Interviewer: What chemical problem does this site pose for an antibody?

Designer: The target, a DUF5329 domain-containing protein from Pseudomonadota, presents helices rich in lysine and arginine, interspersed with leucines and bordered by a serine-rich loop. A binder must accommodate positive charges while covering the greasy surface between them. All structures and outcomes here are computed predictions, with no experimental measurement behind them.

Interviewer: The target sequence is: MKRLALVVLWFAASALAGPAPPPVVAREVAQLFTALEQSGCDFQRNGSWHTAAEASAHLRRKYDYLLKKGLVTSSERFIQLAASRSSLSGQPYHVRCGDAAPVESSTWFGRRLVEIRARAGALAH

The starting antibody Fv is: VH: QVQLVQSGAEVKKPGASVKVSCKASGYIFTSYLMHWVRQAPGQGLEWMGRIFPDDGDTKYAPRLQDRVTMTRDTSTSTVYMELSSLRSEDTAVYYCARDHFYSEPTEFYWGQGTTVTVSS VL: DVVMTQSPLSLPVTLGQPASISCKSSQSLLSGDGNDQLNWFQQRPGQSPRRLIYEASNRDSGVPDRFSGSGSGTDFTLKISRVEAEDVGVYYCMQDLQIHYTFGQGTRLEIK

Predicted complex (target, then binder):
């Protein structure tokens, strides 16, 4: 899990040849990938459920595309553009963790972002 | 099926402005970047800029930055390119072009082009 | 700005023979994801451009397999294995690694 997060962080940190996001956004997005990869949840897109590893690979390709196009201006924009709905069908993605009812992916990632920011604030004090 | 239909040809005098429209259909308008590319007579392609219709975010070629404005209307699935302070060297065919998105479709689609002629 | 240089600028070819067009960039086009951000476009006479190749070597949907792209970093090639009459036109490379996207000058392919 942490080794996969380091690979994600490396790609985000090494995007020197294209537009780079603000450093805080790069860190938060890397931590969102870590949260995804360590979640043990299933992720639905276009009617099919995928493992966390498959979802991470899919979202990484979207993230790399958005970076090249200069579209990752905040962690919230990353969630909205990459992790919320299909660009083909317009259908929202969903997350299912254990026995809990599925939630929209945008909600799931948004909650993880709040947690990430809370931890960052606690460490700064 | 994807279609990009542009407004008709324009004849302008130097110093005027032109606003070209590009109406999109057959796909989720807000999910794909729209580029503007121009081609002067007998010359190559010049990228002018792009707009993201979702939030209207724009990036412009530095040479045109002070004179070009790109906007969109999501209710009509239309992008606009306005070029001000026209010069004779702005005489060109102006194309809108939809970029692909990484996952699909892979296709790059072009409008039919709009001829803008700038002459005194 | 990334400068894209094509050669040759004019390419007369006999029908049925291969054609090859070079594109060189002033900077590496290799992105952090391992893909080169190099595209090839075809413009037939009197028509809008059409993309043939993206990410250096991937054919767009509906592009005949006689078209192929290769290369990496700063040096790229478009090949047509057997030129057909409908291949007449101008071919452009374009980089989309860095905003301000830039085109090569174009290569005019003509039948001898």
């Amino acid at each position: 899990m942490k080794r996969l997060a380091l690979v994600v962080l490396w790609f985000a940190a090494s995007a020197l040849a294209g537009p780079a996001p603000p450093p805080v956004v790069a860190r938060e997005v890397a931590q969102l990938f870590t949260a995804l990869e360590q979640s043990g949840c299933d992720f639905q897109r276009n009617g099919s459920w995928h493992t966390a590893a498959e979802a991470s690979a899919h979202l990484r390709r979207k993230y790399d595309y958005l970076l090249k196009k200069g579209l990752v201006t905040s962690s919230e924009r990353f969630i909205q553009l990459a992790a919320s709905r299909s660009s083909l069908s317009g259908q929202p993605y969903h997350v299912r963790c254990g026995d809990a009812a599925p939630v929209e992916s945008s909600t799931w990632f948004g909650r993880r972002l709040v947690e990430i920011r809370a931890r960052a604030g606690a460490l700064a004090h | 099926q994807v279609q990009l239909v542009q407004s008709g040809a324009e004849v302008k005098k130097p110093g005027a402005s032109v606003k070209v429209s590009c109406k999109a259909s057959g796909y989720i308008f807000t999910s794909y970047l729209m580029h503007w590319v121009r081609q002067a007579p007998g010359q190559g392609l010049e990228w002018m800029g792009r707009i993201f219709p979702d939030d209207g975010d724009t990036k412009y070629a530095p040479r045109l930055q002070d004179r070009v404005t790109m906007t969109r209307d999501t209710s009509t699935s239309t992008v606009y390119m306005e070029l001000s302070s026209l010069r004779s060297e702005d005489t060109a065919v102006y194309y809108c072009a939809r970029d692909h998105f990484y996952s699909e479709p892979t296709e790059f689609y072009w409008g039919q082009g709009t001829t803008v002629t700038v002459s005194s | 700005d990334v400068v894209m240089t094509q050669s040759p600028l004019s390419l007369p070819v006999t029908l049925g023979q291969p054609a090859s067009i070079s594109c060189k960039s002033s900077q590496s086009l290799l992105s952090g994801d391992g893909n080169d951000q190099l595209n090839w476009f075809q413009q037939r006479p009197g028509q809008s451009p059409r993309r043939l190749i993206y990410e250096a070597s991937n054919r767009d949907s509906g592009v005949p397999d006689r078209f192929s792209g290769s290369g990496s970093g700063t040096d790229f090639t478009l090949k047509i294995s057997r030129v057909e009459a409908e291949d007449v036109g101008v071919y452009y490379c374009m980089q989309d690694l860095q905003i301000h996207y830039t085109f090569g000058q174009g290569t005019r392919l003509e039948i001898k």

Designer: Numbering runs sequentially along each chain. H: and L: mark the antibody's heavy and light chains, and target residues carry no prefix. Each mutant is compared with the parent sequence, the best design up to that point.

Interviewer: What happens with H:D54S, H:P105I and L:D96Q?

Designer: They are expected to reduce affinity sharply. H:D54 forms a salt bridge with R77 and L:D96 with K69, while H:P105 has no stable contact. Losing both charges is a plausible cause, but the mutant cannot be placed reliably on the target.

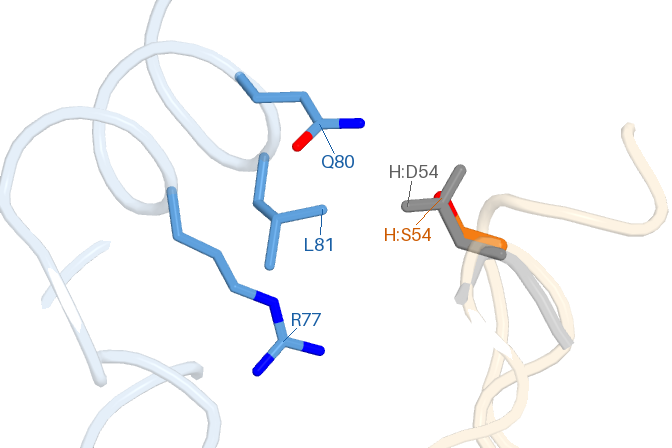
H:D54S beside R77, Q80 and L81, with the old side chain gray, the new one orange and target residues blue. Throughout, dashed lines are the polar contacts of just the one model drawn; the text goes by what most predictions agree on, which may be fewer bonds.

Interviewer: And L:D33W alone?

Designer: Predicted affinity is essentially unchanged. The aspartate pairs with K68 but sits near the like-charged D64. Tryptophan lies against Y63, D64 and L67, and L:D96 picks up K68, so gains and losses may cancel. The parent sequence stays.

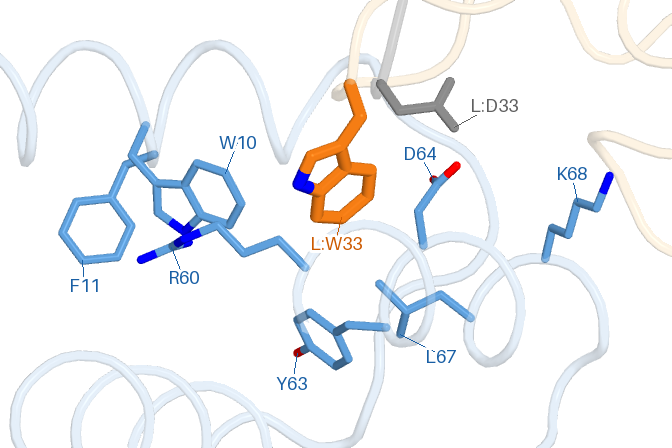
L:D33W with Y63, D64, L67 and K68.

Interviewer: What about L:Y101N?

Designer: It is far superior by the score and becomes the parent sequence. Tyrosine hydrogen-bonds to the K68 backbone, whereas asparagine only grazes K69. Meanwhile, K68 switches its salt bridge from L:D33 to L:D96, and L:I99 meets K69. The benefit may come from these neighbors rearranging.

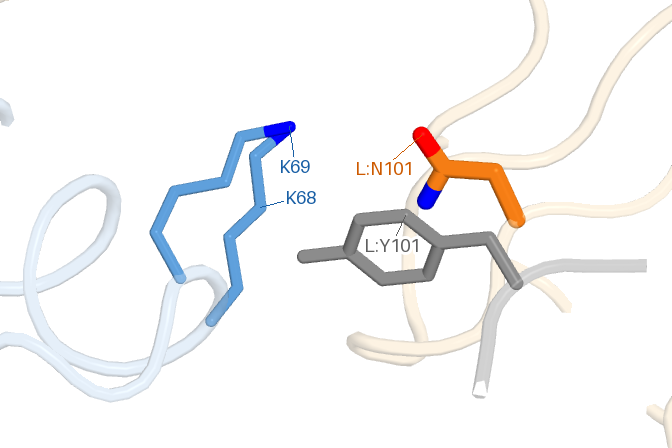
L:Y101N next to K68 and K69.

Interviewer: How do H:S103G, L:S31F and L:Q37S fare?

Designer: Together they are expected to enhance affinity, and all are carried forward. L:F31 covers D64 and K68, where serine had no lasting contact. L:S37 keeps glutamine's hydrogen bond to K68 without its packing, and H:G103 newly brushes H58. A ring against lysine's hydrocarbon stem is an appealing explanation, though no swap is isolated.

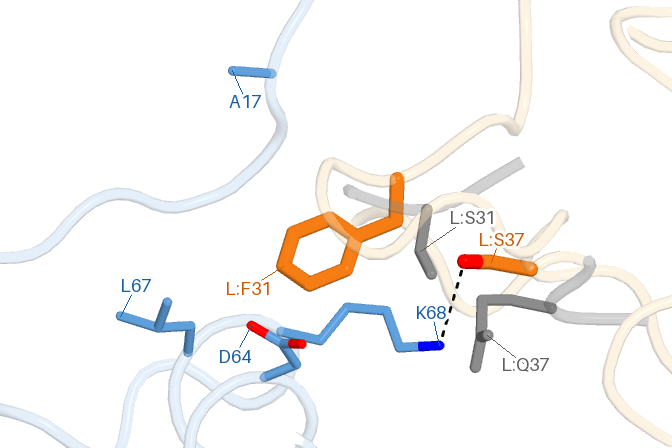
L:S31F and L:Q37S near D64, L67 and K68.

Interviewer: Suppose we add H:S31E, L:D33H and L:Q98L.

Designer: That mutant is about level by the score and is not kept. H:E31 retains S87 and adds a salt bridge to R85. L:H33 removes the like-charge pairing with D64 and reaches R60, while L:L98 remains peripheral. L:I99 loses P19, but the contacts hardly explain why nothing improves.

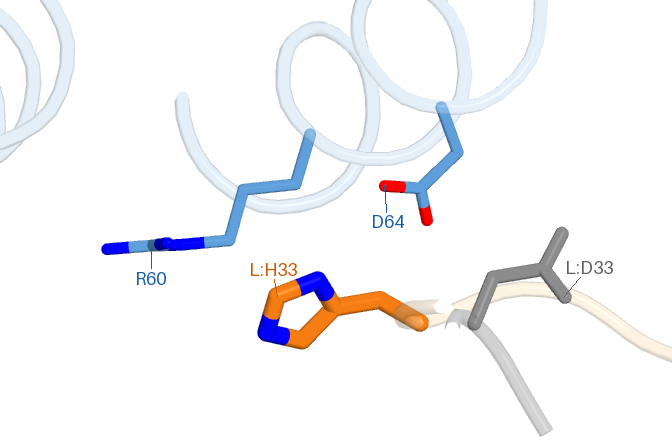
L:D33H with R60 and D64.

Interviewer: What of H:I28T, H:F52E, H:G103A and L:F31Y?

Designer: A large drop in affinity is predicted. H:F52 rests on L71 and L81; glutamate gives up L81 and pairs with R77. H:T28 loses S89, H:A103 meets R61 and K62 as H:Y102 releases R61, and L:Y31 adds hydrogen bonds to the target backbone. Placing a charge beside leucines may cost more than the new bonds repay.

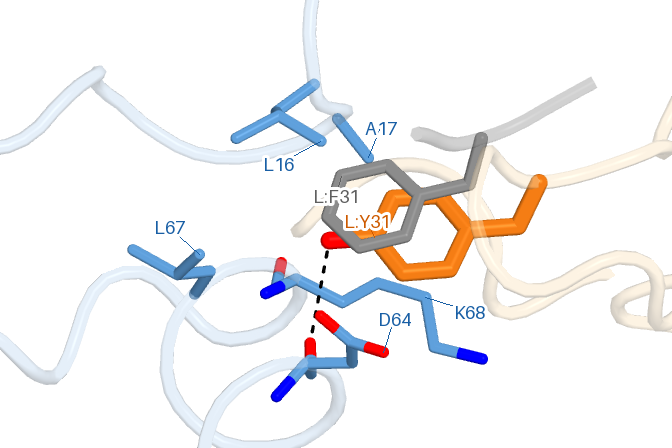
L:F31Y beside D64, L67 and K68.

Interviewer: And H:F52H, H:D55S and L:D96E?

Designer: This mutant is inferior by the score. Histidine still touches both leucines, and L:E96 preserves the bridge to K69. H:S55, however, forfeits the aspartate's bridge to R77. That loss is a reasonable suspect, although the other swaps may contribute.

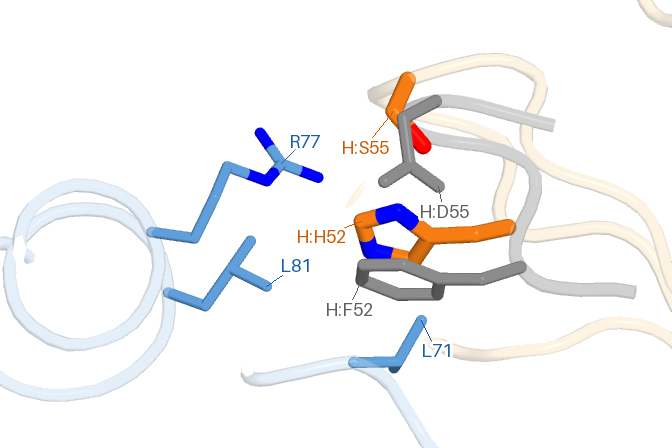
H:F52H and H:D55S with L71, R77 and L81.

Interviewer: Take H:Y32H, H:F52Q, H:F101A and L:D33G.

Designer: Affinity is expected to hold steady, so the parent sequence stands. H:H32 and L:G33 largely withdraw from S87 and D64, respectively, and H:Q52 keeps only L71. H:A101 exchanges the ring's contacts with K62, Y65, L66 and S87 for L88. Neighbors may compensate, as H:Y102 reaches L66 and H:E104 bonds to H58.

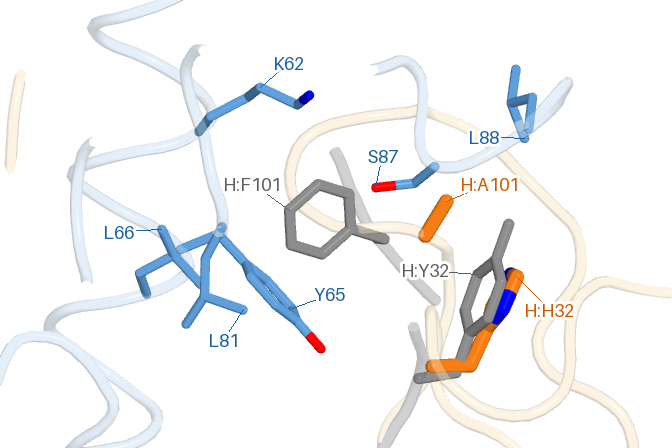
H:F101A and H:Y32H among K62, Y65, L66, S87 and L88.

Interviewer: What follows from H:S31H, H:R50G, H:G103Q and L:Q98L?

Designer: By the score, the result is far inferior. H:H31 adds R85, L:L98 reaches P19, and H:Q103 still only skims H58. Glycine erases the hydrogen bond from H:R50 to the K69 backbone, and L:F31 loses D64. The arginine may be an anchor, though it is never changed alone.

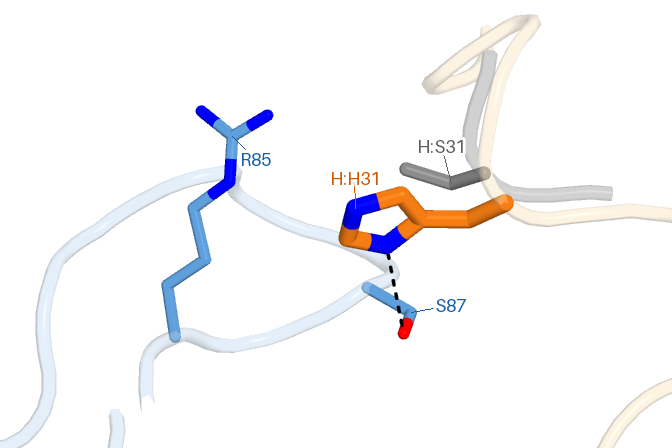
H:S31H near R85 and S87.

Interviewer: What does H:F101A do by itself?

Designer: It makes no appreciable difference to predicted affinity, and phenylalanine stays. Alanine abandons the ring's broad packing and merely grazes S87 and L88. H:L33 and H:D99 now engage Y65, perhaps making up the loss. A residue with many contacts can still be dispensable.

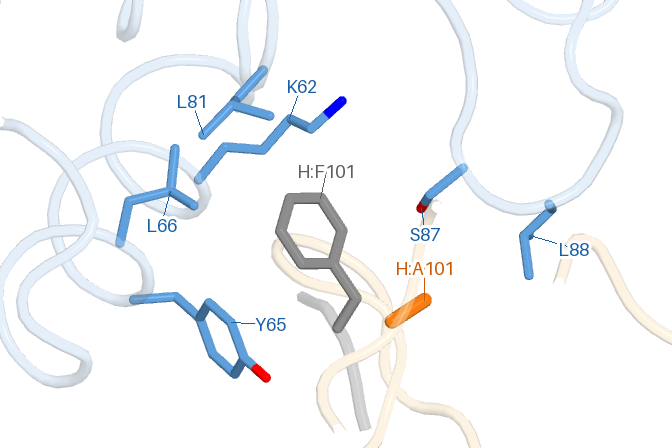
H:F101A with Y65, L66, S87 and L88.

Interviewer: And H:F101A alongside H:H100T, L:D33G and L:S37D?

Designer: The score is again comparable, and nothing is adopted. H:T100 keeps the bond to Y65, which uses the antibody's backbone and so needs no histidine. H:A101 shifts to L88, and L:G33 leaves D64. L:D37 turns a hydrogen bond with K68 into a salt bridge, without net benefit in this company.

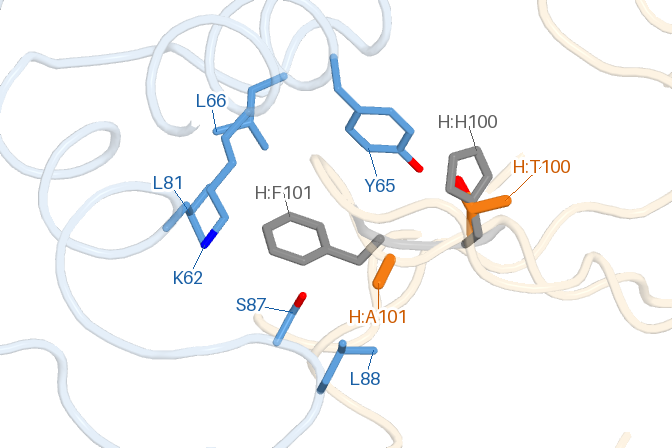
H:F101A and H:H100T near K62, Y65 and L88.

Interviewer: How about H:I28T, H:Y102S, L:F31Y and L:S37D?

Designer: These swaps are expected to reduce affinity. H:T28 lets go of S89. H:S102 keeps Y65 and bonds to the R61 backbone, but lacks tyrosine's packing against that arginine. L:Y31 sits much as phenylalanine does, and L:D37 pairs with K68. The contacts single out no culprit.

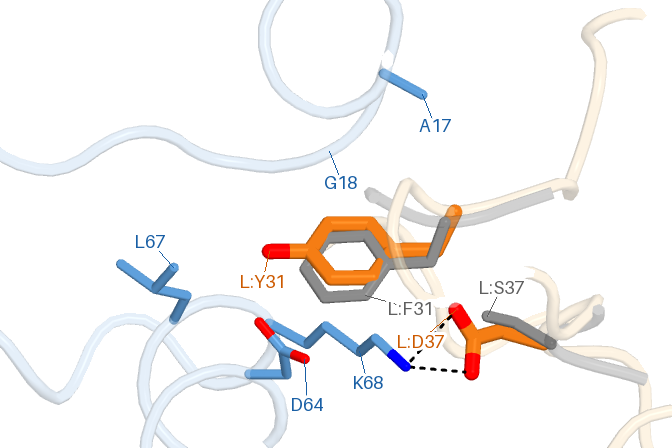
L:F31Y and L:S37D beside D64, L67 and K68.

Interviewer: Consider H:Y102S, H:P105E, L:G34S and L:N101Y.

Designer: This mutant is superior by the score and becomes the parent sequence. H:S102 keeps Y65 but releases R61, H:E105 touches L88 as proline does, and L:S34, like glycine, makes no stable contact. L:Y101 restores the bond to the K68 backbone. Nearby, H:G103 bonds to H58 and H:E104 pairs with K62, suggesting that the heavy chain's third loop settles differently. Since removing L:Y101 helps in the starting design, its return may either suit the new surroundings or be a cost the other swaps outweigh.

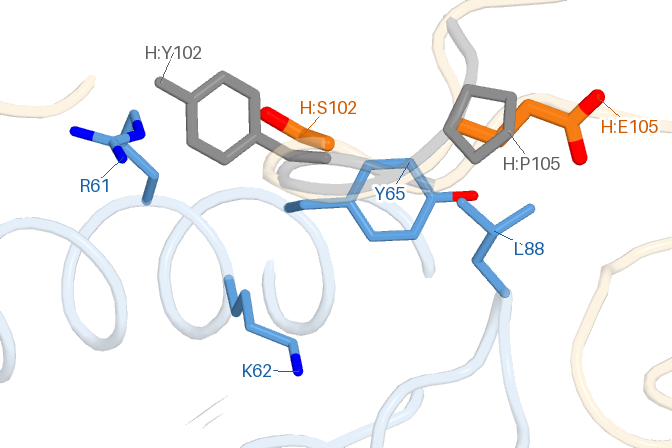
H:Y102S and H:P105E with R61, K62, Y65 and L88.

Interviewer: What happens with H:F52E, H:F101M and L:I99P?

Designer: They are expected to reduce affinity greatly. H:E52 again trades L81 for R77, H:M101 leaves the ring's partners for L71, and L:P99 retains K69. Hydrogen bonds from H:Y32 to S87 and H:H100 to Y65 disappear. Both mutants carrying H:F52E fare badly, which casts suspicion on that charge without isolating it.

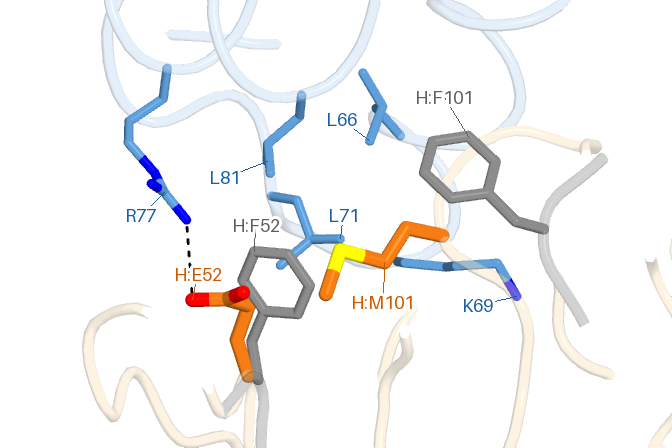
H:F101M and H:F52E near L66, L71, R77 and L81, with the old binder laid onto the new pose.

Interviewer: Which design comes out best overall?

Designer: The one differing from the start by H:Y102S, H:S103G, H:P105E, L:S31F, L:G34S and L:Q37S. It is far superior to the start by the score, with a confidently predicted interface. Its sequence is: VH: QVQLVQSGAEVKKPGASVKVSCKASGYIFTSYLMHWVRQAPGQGLEWMGRIFPDDGDTKYAPRLQDRVTMTRDTSTSTVYMELSSLRSEDTAVYYCARDHFSGEETEFYWGQGTTVTVSS VL: DVVMTQSPLSLPVTLGQPASISCKSSQSLLFGDSNDSLNWFQQRPGQSPRRLIYEASNRDSGVPDRFSGSGSGTDFTLKISRVEAEDVGVYYCMQDLQIHYTFGQGTRLEIK

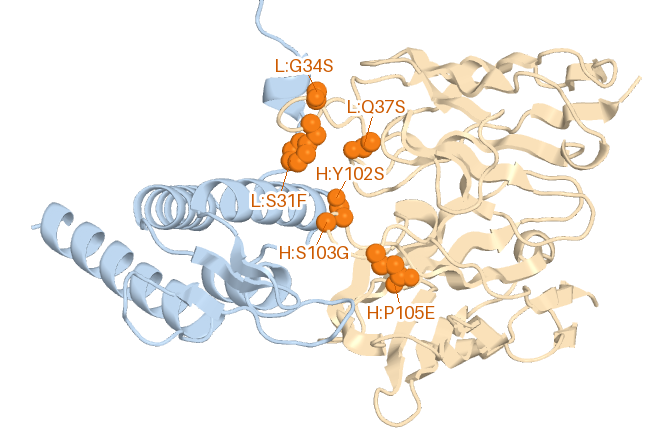
The whole final complex, with the target pale blue, the binder pale orange and side chains that differ from the start as orange spheres.

Interviewer: So what does this target want from a binder?

Designer: The predictions favor carboxylates facing its positive charges: H:D54 and H:D55 at R77, H:D99 and L:D96 at K69, and H:E104 at K62. They favor uncharged packing from H:F52 against L71 and L81, and an aromatic L:F31 along K68, with the small, polar L:S37 bonding to that lysine. H:R50 holds the K69 backbone, H:Y32 bonds to S87, and the small H:S102 and H:G103 fit beside Y65 and H58. H:F101 and L:D33 tolerate replacement.

The apparent things to avoid, inferred from combined swaps, are stripping the acidic partners of R77 and K69, removing the H:R50 side chain, and putting an acid in place of H:F52. An extra salt bridge alone is no assurance of better predicted affinity.